Nanobody variants against an Exiguobacterium NUDIX hydrolase

The target was a NUDIX hydrolase from Exiguobacterium.

Target sequence: MKMDIKFTVGQQRFNHRAAAVIIKDGHLLIHRNVRDEFWALPGGRIQLMENGEAAIVREIKEELGLKAEVTRFLSVHENFFTYEDVSFHEVGFYYEVTILGDMAVTTEEFFGVEGEELIYRYVPIEQLETVKLYPEKLMKMIQCGEWSPLFSNEE

Starting nanobody, numbered sequentially rather than by an antibody scheme: QVQLQESGGGLVQPGGSLRLSCAASGRILSILSASWFRQAPGKEREFVAVAFWGSDNAFYADSVQGRFTVSRDDAKNTVYLQMNSLKPEDTAVYYCAINVRITEDTAKAYWGQGTQVTVSS

Backbone model:
């Protein structure tokens, strides 16, 4: 009986999510829905009574078919945004994650193992400004290696 | 070592059909997914279609939905892209890409060399 921590009231939605910062050979793993023009970190919704570390390990296994280990907690992001005419209130936990085993690094796009429309790639850290990665403040934190909570100010 | 051989491209009139093939050879431990991308002159490479071995699901870019169909022949380790109702906008070099499990914990994408499709009015 697994239930995602999410709910909807009218056109407003809450999500609680975990996201992974995966860096290998100086490259950051990012993903997007093939229908979107922007990138984000791999991750997914946290389930009720599931902690964030367990959630991100589960999501990486589901999406990529690979074992993963959380090496540390990095940040929390409270984010308010609109997507497809729905107003989202999202609280996301960000973890430093290592893929166990040898995952090949490629700058070409590839799909995972789950039957979803998610496409992945690695991007050199020094070239992150060449992609549209959300949240935008995340780019500098990844490049500098200095982490702090991220809070969106909404109207 | 995995090698991909693409074939089936060529010149076709608008409204016509082509079937592209992507045959994989070499040491294939497990194929996870196979996809088609295309690149028109002066444009970025874009997603066309993907098929997943485990779930038997397939997904298509909006621009080709309803006109293109992905299929496969597991006995031949071959993926096909059936392209119908072709338009001049479909003119591009088409690439197949296969996500392959190399070890229990390692996956890698392999790309073909590309095949030209030209739809000429």
């Amino acid at each position: 009986m697994k239930m995602d921590i999410k709910f909807t009231v009218g056109q407003q939605r809450f999500n609680h999510r975990a996201a992974a910062v995966i860096i290998k050979d100086g490259h950051l793993l990012i993903h997007r829905n093939v229908r979107d023009e922007f990138w984000a970190l791999p991750g997914g919704r946290i389930q009720l009574m599931e902690n964030g570390e367990a959630a991100i390990v589960r999501e990486i296994k589901e999406e990529l078919g690979l074992k993963a280990e959380v090496t540390r907690f990095l940040s929390v992001h409270e984010n308010f945004f609109t997507y497809e005419d729905v107003s989202f209130h999202e609280v996301g936990f960000y973890y430093e994650v290592t893929i166990l085993g040898d995952m090949a690094v490629t700058t070409e796009e590839f799909f995972g193992v789950e039957g979803e429309e998610l496409i992945y790639r690695y991007v050199p850290i020094e070239q992150l400004e060449t992609v549209k990665l959300y949240p935008e403040k995340l780019m500098k934190m990844i490049q500098c290696g200095e982490w702090s909570p991220l809070f969106s100010n909404e109207e | 070592q995995v090698q991909l051989q693409e074939s089936g491209g060529g010149l076709v009139q608008p409204g016509g059909s082509l079937r592209l093939s992507c045959a994989a050879s070499g040491r294939i431990l497990s194929i996870l997914s196979a996809s088609w991308f295309r690149q028109a002159p002066g444009k970025e490479r874009e997603f066309v279609a993907v098929a997943f071995w485990g779930s038997d699901n397939a997904f298509y870019a909006d621009s080709v939905q309803g006109r293109f169909t992905v299929s496969r022949d597991d006995a031949k380790n071959t993926v096909y892209l059936q392209m119908n109702s072709l338009k001049p906008e479909d003119t591009a070099v088409y690439y197949c890409a296969i996500n392959v499990r190399i070890t229990e914990d390692t996956a890698k994408a392999y790309w073909g060399q590309g095949t030209q499709v030209t739809v000429s009015s």

All structures and binding changes described here came from a model's prediction of each variant's interface, and none was measured.

The first mutant combined Val50Trp in CDR2 with Arg101Leu in CDR3 and was expected to hurt binding. In the starting design, the binder's Val50 packed against Phe111 in a target loop, and its Arg101 hydrogen bonded to the backbone of target Gly65. Tryptophan may have been too bulky beside Phe111, and a leucine side chain cannot donate a hydrogen bond. The model could not place the mutant reliably, so its contacts were unknown, and the starting design remained the running best.

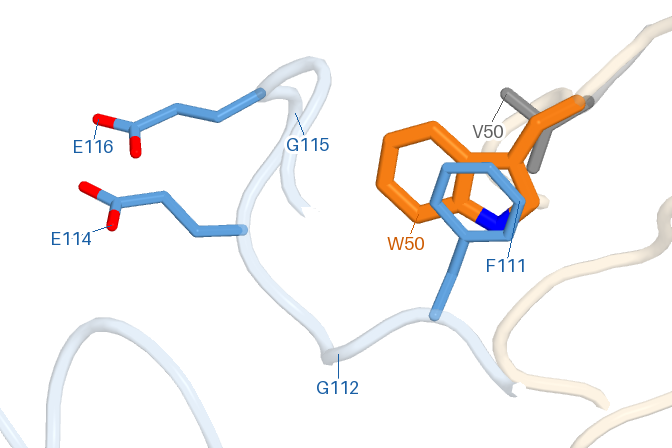
Val50Trp laid onto the earlier design's pose near target Phe111 and Glu114 to Glu116, with the old side chain gray, the new one orange and target residues blue. Only one of the repeated predictions is pictured each time, with dashes for its possible hydrogen bonds; a bond that most other predictions lack is treated as absent in the text.

Leu32Asp in CDR1, paired with Phe52Arg in CDR2, was predicted to be harmful. The binder's Leu32 had rested on target Val113, while its Phe52 lay against target Phe111, Glu114 and Gly115. Both replacements put a charge where a hydrophobic side chain had packed. Arginine might seem suited to the nearby glutamates, but no dependable pose emerged to support such a pairing.

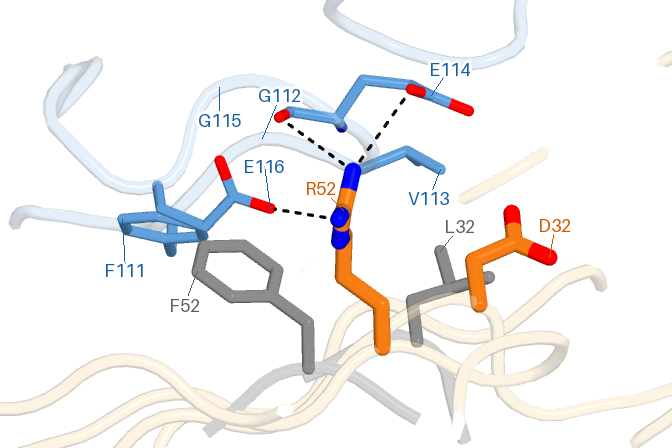
Phe52Arg and Leu32Asp with target residues Phe111 to Glu116.

The mutant carrying Phe52Gly and the CDR3 replacement Asn99Asp was expected to hurt. Glycine removed the ring that had covered the target loop. The binder's Asn99 had hydrogen bonded to the backbone of target Phe111, and aspartate traded its amide for a negative charge near an already acidic stretch. Either change could have been responsible, and the binding geometry was left uncertain.

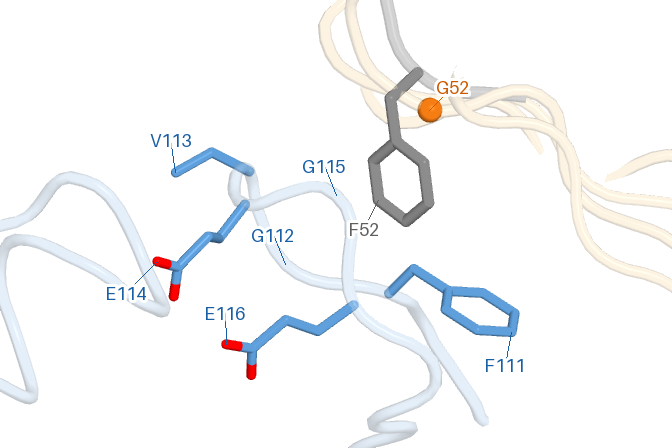
Phe52Gly laid onto the earlier design's pose beside target Phe111 to Glu116.

Two CDR1 replacements, Leu32Phe and Ser35Arg, were together predicted to be harmful. Phenylalanine kept the hydrophobic character of the residue facing target Val113, though with a different shape. The binder's small Ser35 had sat directly against target Phe111, where a long, charged arginine plausibly had too little room. This remained an inference, since the mutant could not be positioned with confidence.

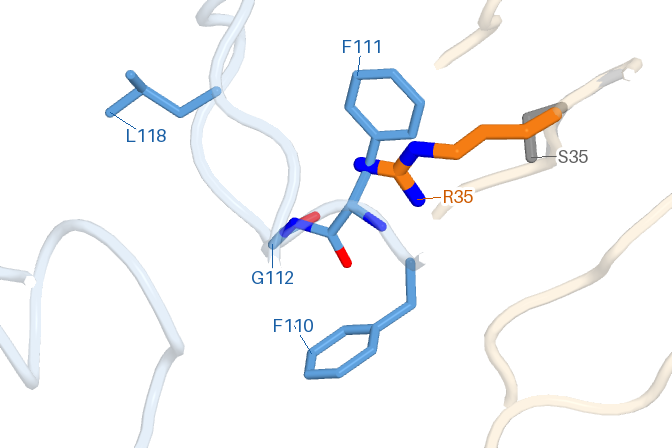
Ser35Arg laid onto the earlier design's pose near target Phe110, Phe111, Gly112 and Leu118.

Asn57Asp with Phe59Gln, both in CDR2, was expected to hurt binding. The binder's Asn57 had only grazed target Gly115, but its Phe59 had packed along Gly115, Glu116 and Glu117. The mutant gave up a flat ring that could lie along that loop and brought a negative charge toward the glutamates. No trustworthy pose was available to distinguish these possible costs.

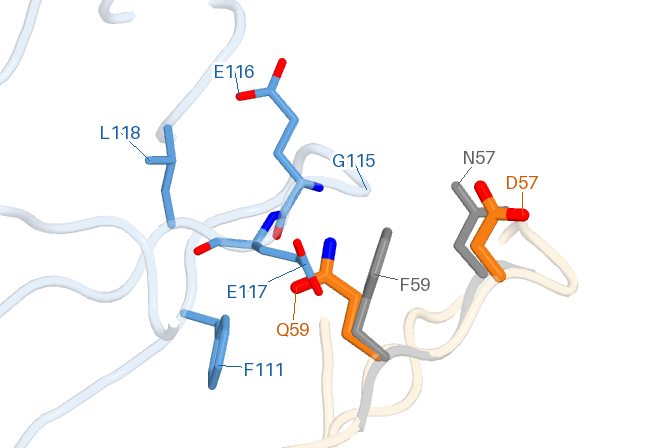
Phe59Gln and Asn57Asp laid onto the earlier design's pose near target Phe111 and Gly115 to Leu118.

For Ser33Gly in CDR1 with Phe52Leu, the predicted effect was harmful, and the placement on the target was unreliable. The binder's Ser33 had made only slight contact with target Phe111 and Gly112, although glycine could have loosened CDR1. Leucine kept position 52 hydrophobic without the broad face of phenylalanine, hinting that shape mattered there as well as hydrophobicity.

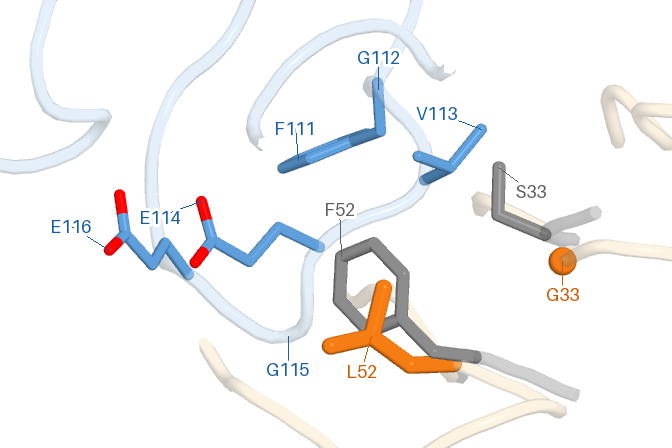
Phe52Leu and Ser33Gly laid onto the earlier design's pose beside target Phe111 to Glu116.

Val50Thr combined with Ala107Pro in CDR3 was expected to hurt. Threonine is close to valine in size but would present a hydroxyl near the ring of target Phe111. The binder's Ala107 had lightly brushed target Asp102, Met103 and Ala104, and proline would restrict the CDR3 backbone and remove its amide hydrogen. The model settled on no clear pose, and the starting design was still the running best.

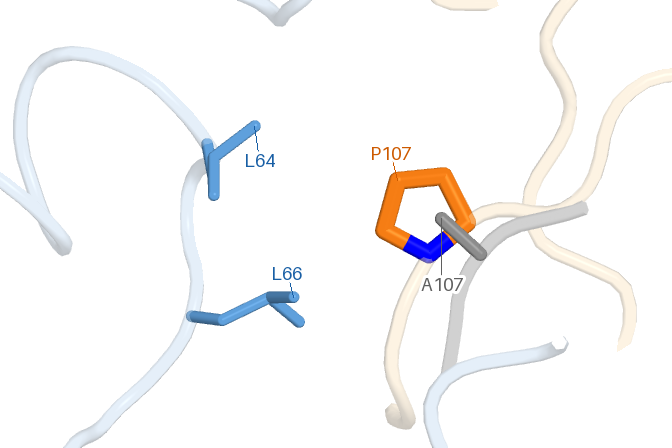
Ala107Pro laid onto the earlier design's pose near target Leu64 and Leu66.

Asn99Gln and Ala107Ile, both in CDR3, were predicted to be helpful. The binder's Gln99 packed on target Phe110, in place of asparagine's hydrogen bond to the Phe111 backbone. Ile107 reached target Gly65 and Leu66 and formed a backbone-to-backbone hydrogen bond with Asp102. Elsewhere, binder Lys108 left target Ala104, and binder Arg101 came close to the similarly charged target Lys61. The added packing probably outweighed these costs, though neither replacement was tested alone. Both were carried forward in the new running best.

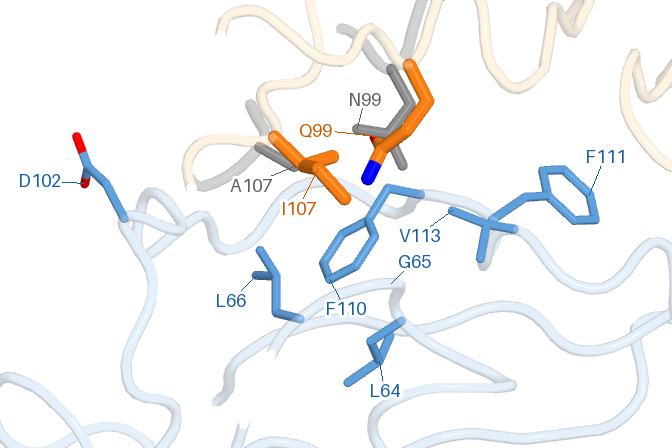
Ala107Ile and Asn99Gln with target Leu64 to Leu66, Asp102, Phe110, Phe111 and Val113.

On that background, Val50Ile with Phe52His was expected to hurt considerably. Both binder positions had packed on target Phe111, with Phe52 also covering Gly115. Isoleucine added a little bulk, and histidine offered a smaller, more polar ring. That such modest changes left no convincing pose suggested a closely fitted surface around Phe111.

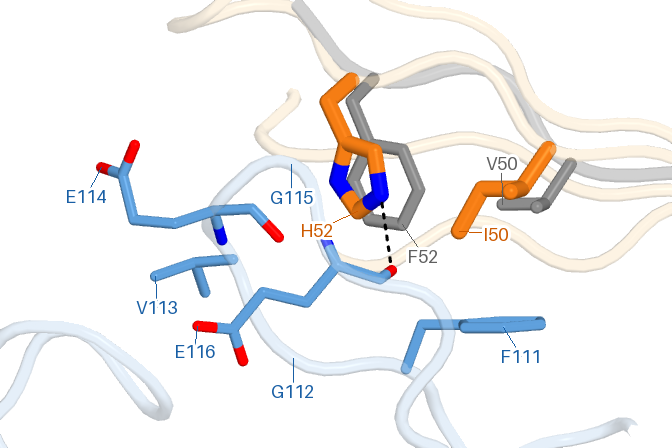
Phe52His and Val50Ile with target residues Phe111 to Glu116.

The pairing of Ser33Phe and Phe59Leu was predicted to be very harmful. It placed a large ring where the binder's serine had just skimmed target Phe111 and Gly112, and removed the ring that lay along target Gly115 to Glu117. Crowding at the first site or poorer coverage at the second could explain the result, but the modelled complex was too uncertain to tell.

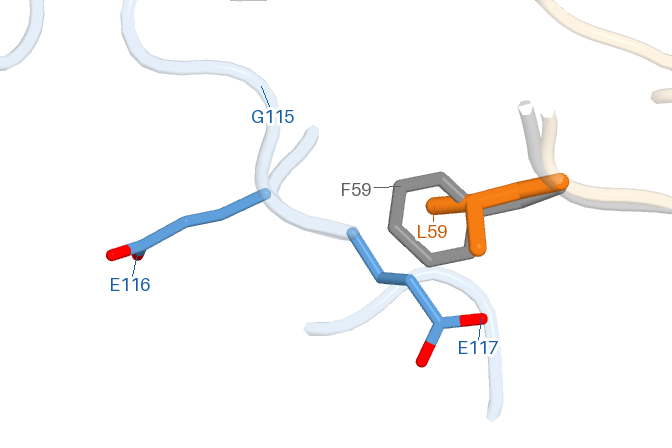
Phe59Leu laid onto the earlier design's pose beside target Gly115, Glu116 and Glu117.

Ser55Asn in CDR2 together with Ile107Phe was expected to help. The binder's Ser55 had scarcely reached target Glu114 and Gly115, whereas the longer asparagine hydrogen bonded to their backbone. Phe107 gave up isoleucine's Gly65 contact and Asp102 hydrogen bond, but packed against target Leu64, Leu66, Phe110 and Val113. Its ring thus spanned a hydrophobic patch running from a helix to the loop that carries Phe111.

The binder's framework Arg45 also gained a salt bridge to target Glu109, and its Phe52 reached Glu116. Binder Leu32 left target Val113, while binder Arg101 lost both its bond to Gly65 and its unfavorable closeness to Lys61. The predicted gain belonged to the pair of replacements, and both were kept in the running best.

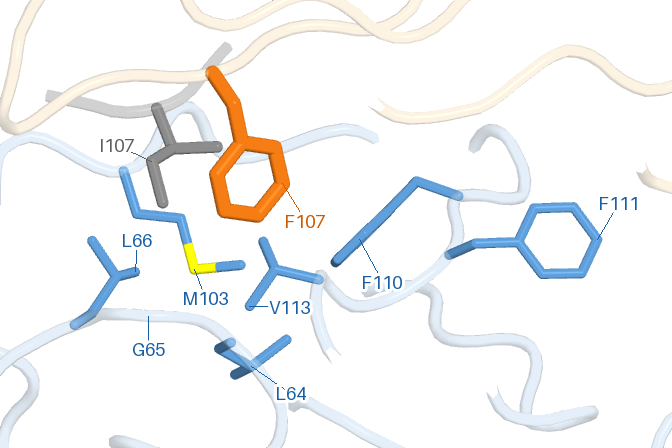
Ile107Phe with target Leu64 to Leu66, Met103, Phe110, Phe111 and Val113.

A mutant with Ser33Asn and the reversion Phe107Ile was predicted to be harmful. The binder's Asn33 hydrogen bonded to the backbone of target Gly112, where serine had only brushed Phe111. Ile107 returned to target Gly65, Leu66 and Asp102, leaving Leu64, Phe110 and Val113. CDR3 gained further polar contacts, from binder Arg101 to target Gly65, Glu104 to Lys61 and Asp105 to Asp102. These apparently did not make up for the lost aromatic packing, or for the loss of binder Phe37 from target Phe111, Arg45 from Glu109 and Phe52 from Glu116.

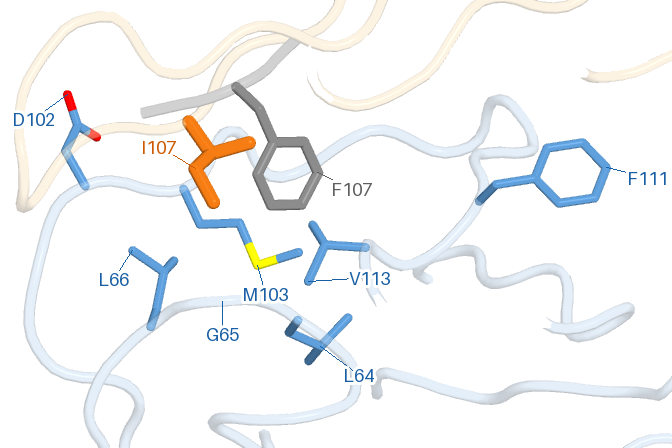
Phe107Ile with target Leu64 to Leu66, Asp102, Met103, Phe111 and Val113.

With Thr103Ser in CDR3 as its partner, Ser33Asn was expected to hurt. This time the binder's Asn33 merely skimmed target Phe111 and Gly112, and position 103 made no consistent contact as either residue. Binder Thr106 gained a hydrogen bond to the backbone of target Asp102, but the Arg45 salt bridge to target Glu109 and the Phe52 contact with Glu116 disappeared. Any cost therefore seemed indirect.

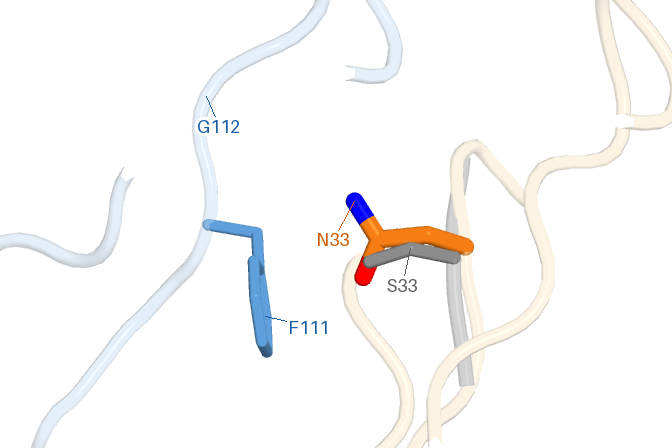
Ser33Asn beside target Phe111 and Gly112.

Ser33Asn plus Lys108Arg in CDR3 was predicted to be harmful. The binder's Lys108 had no stable contact in the running best, while arginine formed a salt bridge with target Asp102 and packed on Ala104. Asn33 stayed in light contact with target Phe111 and Gly112. However, binder Phe37 lost target Phe111, Phe52 lost Glu116 and Phe107 lost Leu64, suggesting that the new charge pair was worth less than that packing.

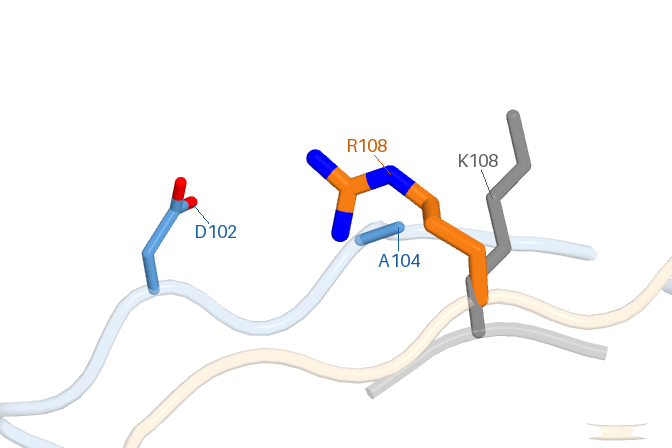
Lys108Arg with target Asp102 and Ala104.

The CDR1 mutant carrying Ser30Glu and Ser33Asn was expected to hurt. The binder's position 30 had no lasting target contact before or after, and Asn33 hydrogen bonded to the backbone of target Gly112. The only loss was the packing of binder Phe37 on target Glu109, so the contacts explained little. Asn33 was common to several poorer mutants, which made it suspect, although it was never tested alone.

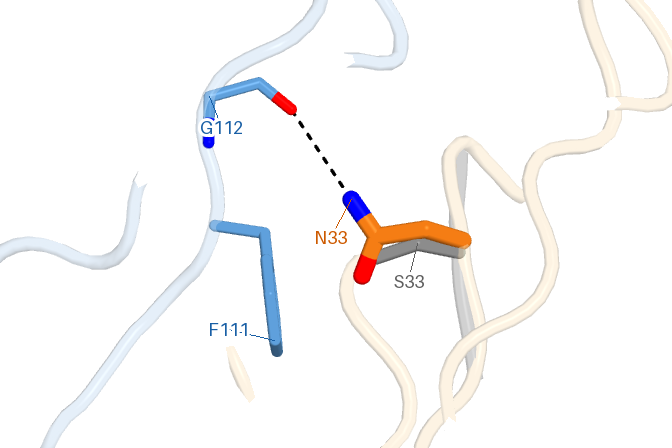
Ser33Asn with target Phe111 and Gly112.

Phe52Trp with Phe59Leu was predicted to be strongly harmful. In the running best, the binder's Phe52 packed on target Phe111, Gly115 and Glu116, and its Phe59 on Glu116 and Glu117. Enlarging one ring while removing the other may have spoiled the fit along this loop, and no credible pose was found. Because Phe59Leu had already appeared in a much poorer mutant, tryptophan could not be singled out.

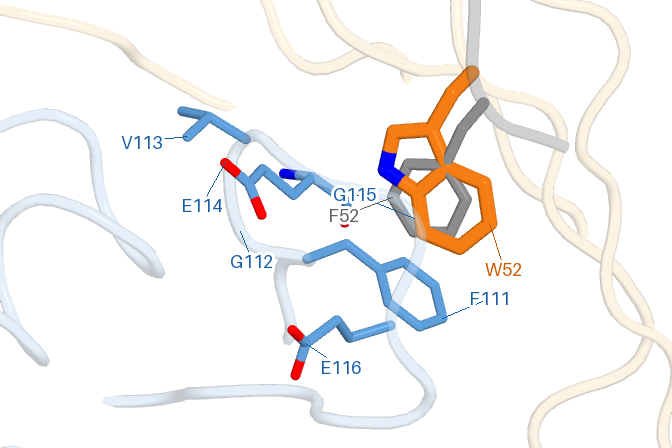
Phe52Trp with target residues Phe111 to Glu116.

The best design overall carried Ser55Asn, Asn99Gln and Ala107Phe. It was predicted to bind far better than the start, with moderate confidence in the modelled interface.

Final sequence: QVQLQESGGGLVQPGGSLRLSCAASGRILSILSASWFRQAPGKEREFVAVAFWGNDNAFYADSVQGRFTVSRDDAKNTVYLQMNSLKPEDTAVYYCAIQVRITEDTFKAYWGQGTQVTVSS

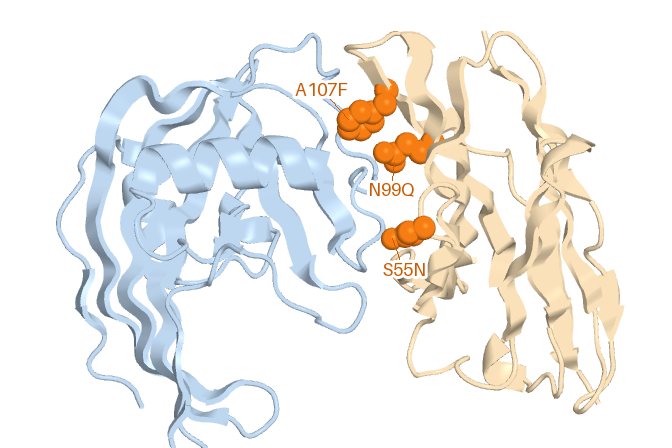
The whole final complex, with the target pale blue, the binder pale orange and side chains that differ from the start as orange spheres.

The predictions favored a binder that enclosed target Phe111, using Ser35, Val50 and Phe52 together with framework Phe37 and Phe47. Gln99 also packed on that residue in the final model and hydrogen bonded to its backbone. Along target Glu114 to Glu117, the preferred side chains were phenylalanines at binder positions 52 and 59 for packing, and neutral asparagines at 55 and 57 for backbone hydrogen bonds. Position 107 did best with an aromatic ring reaching target Leu64, Leu66, Phe110 and Val113. Framework Arg45 and Trp111, which were never varied, met target Glu108 and Glu109 through salt bridges and packing, respectively.

The predictions argued against replacing the binder's Ser33, Val50, Phe52 or Phe59, even conservatively, and against placing new charges beside the Phe111 loop, although every such change was tested with a partner. They also disfavored gaining peripheral hydrogen bonds or salt bridges at the expense of the aromatic packing.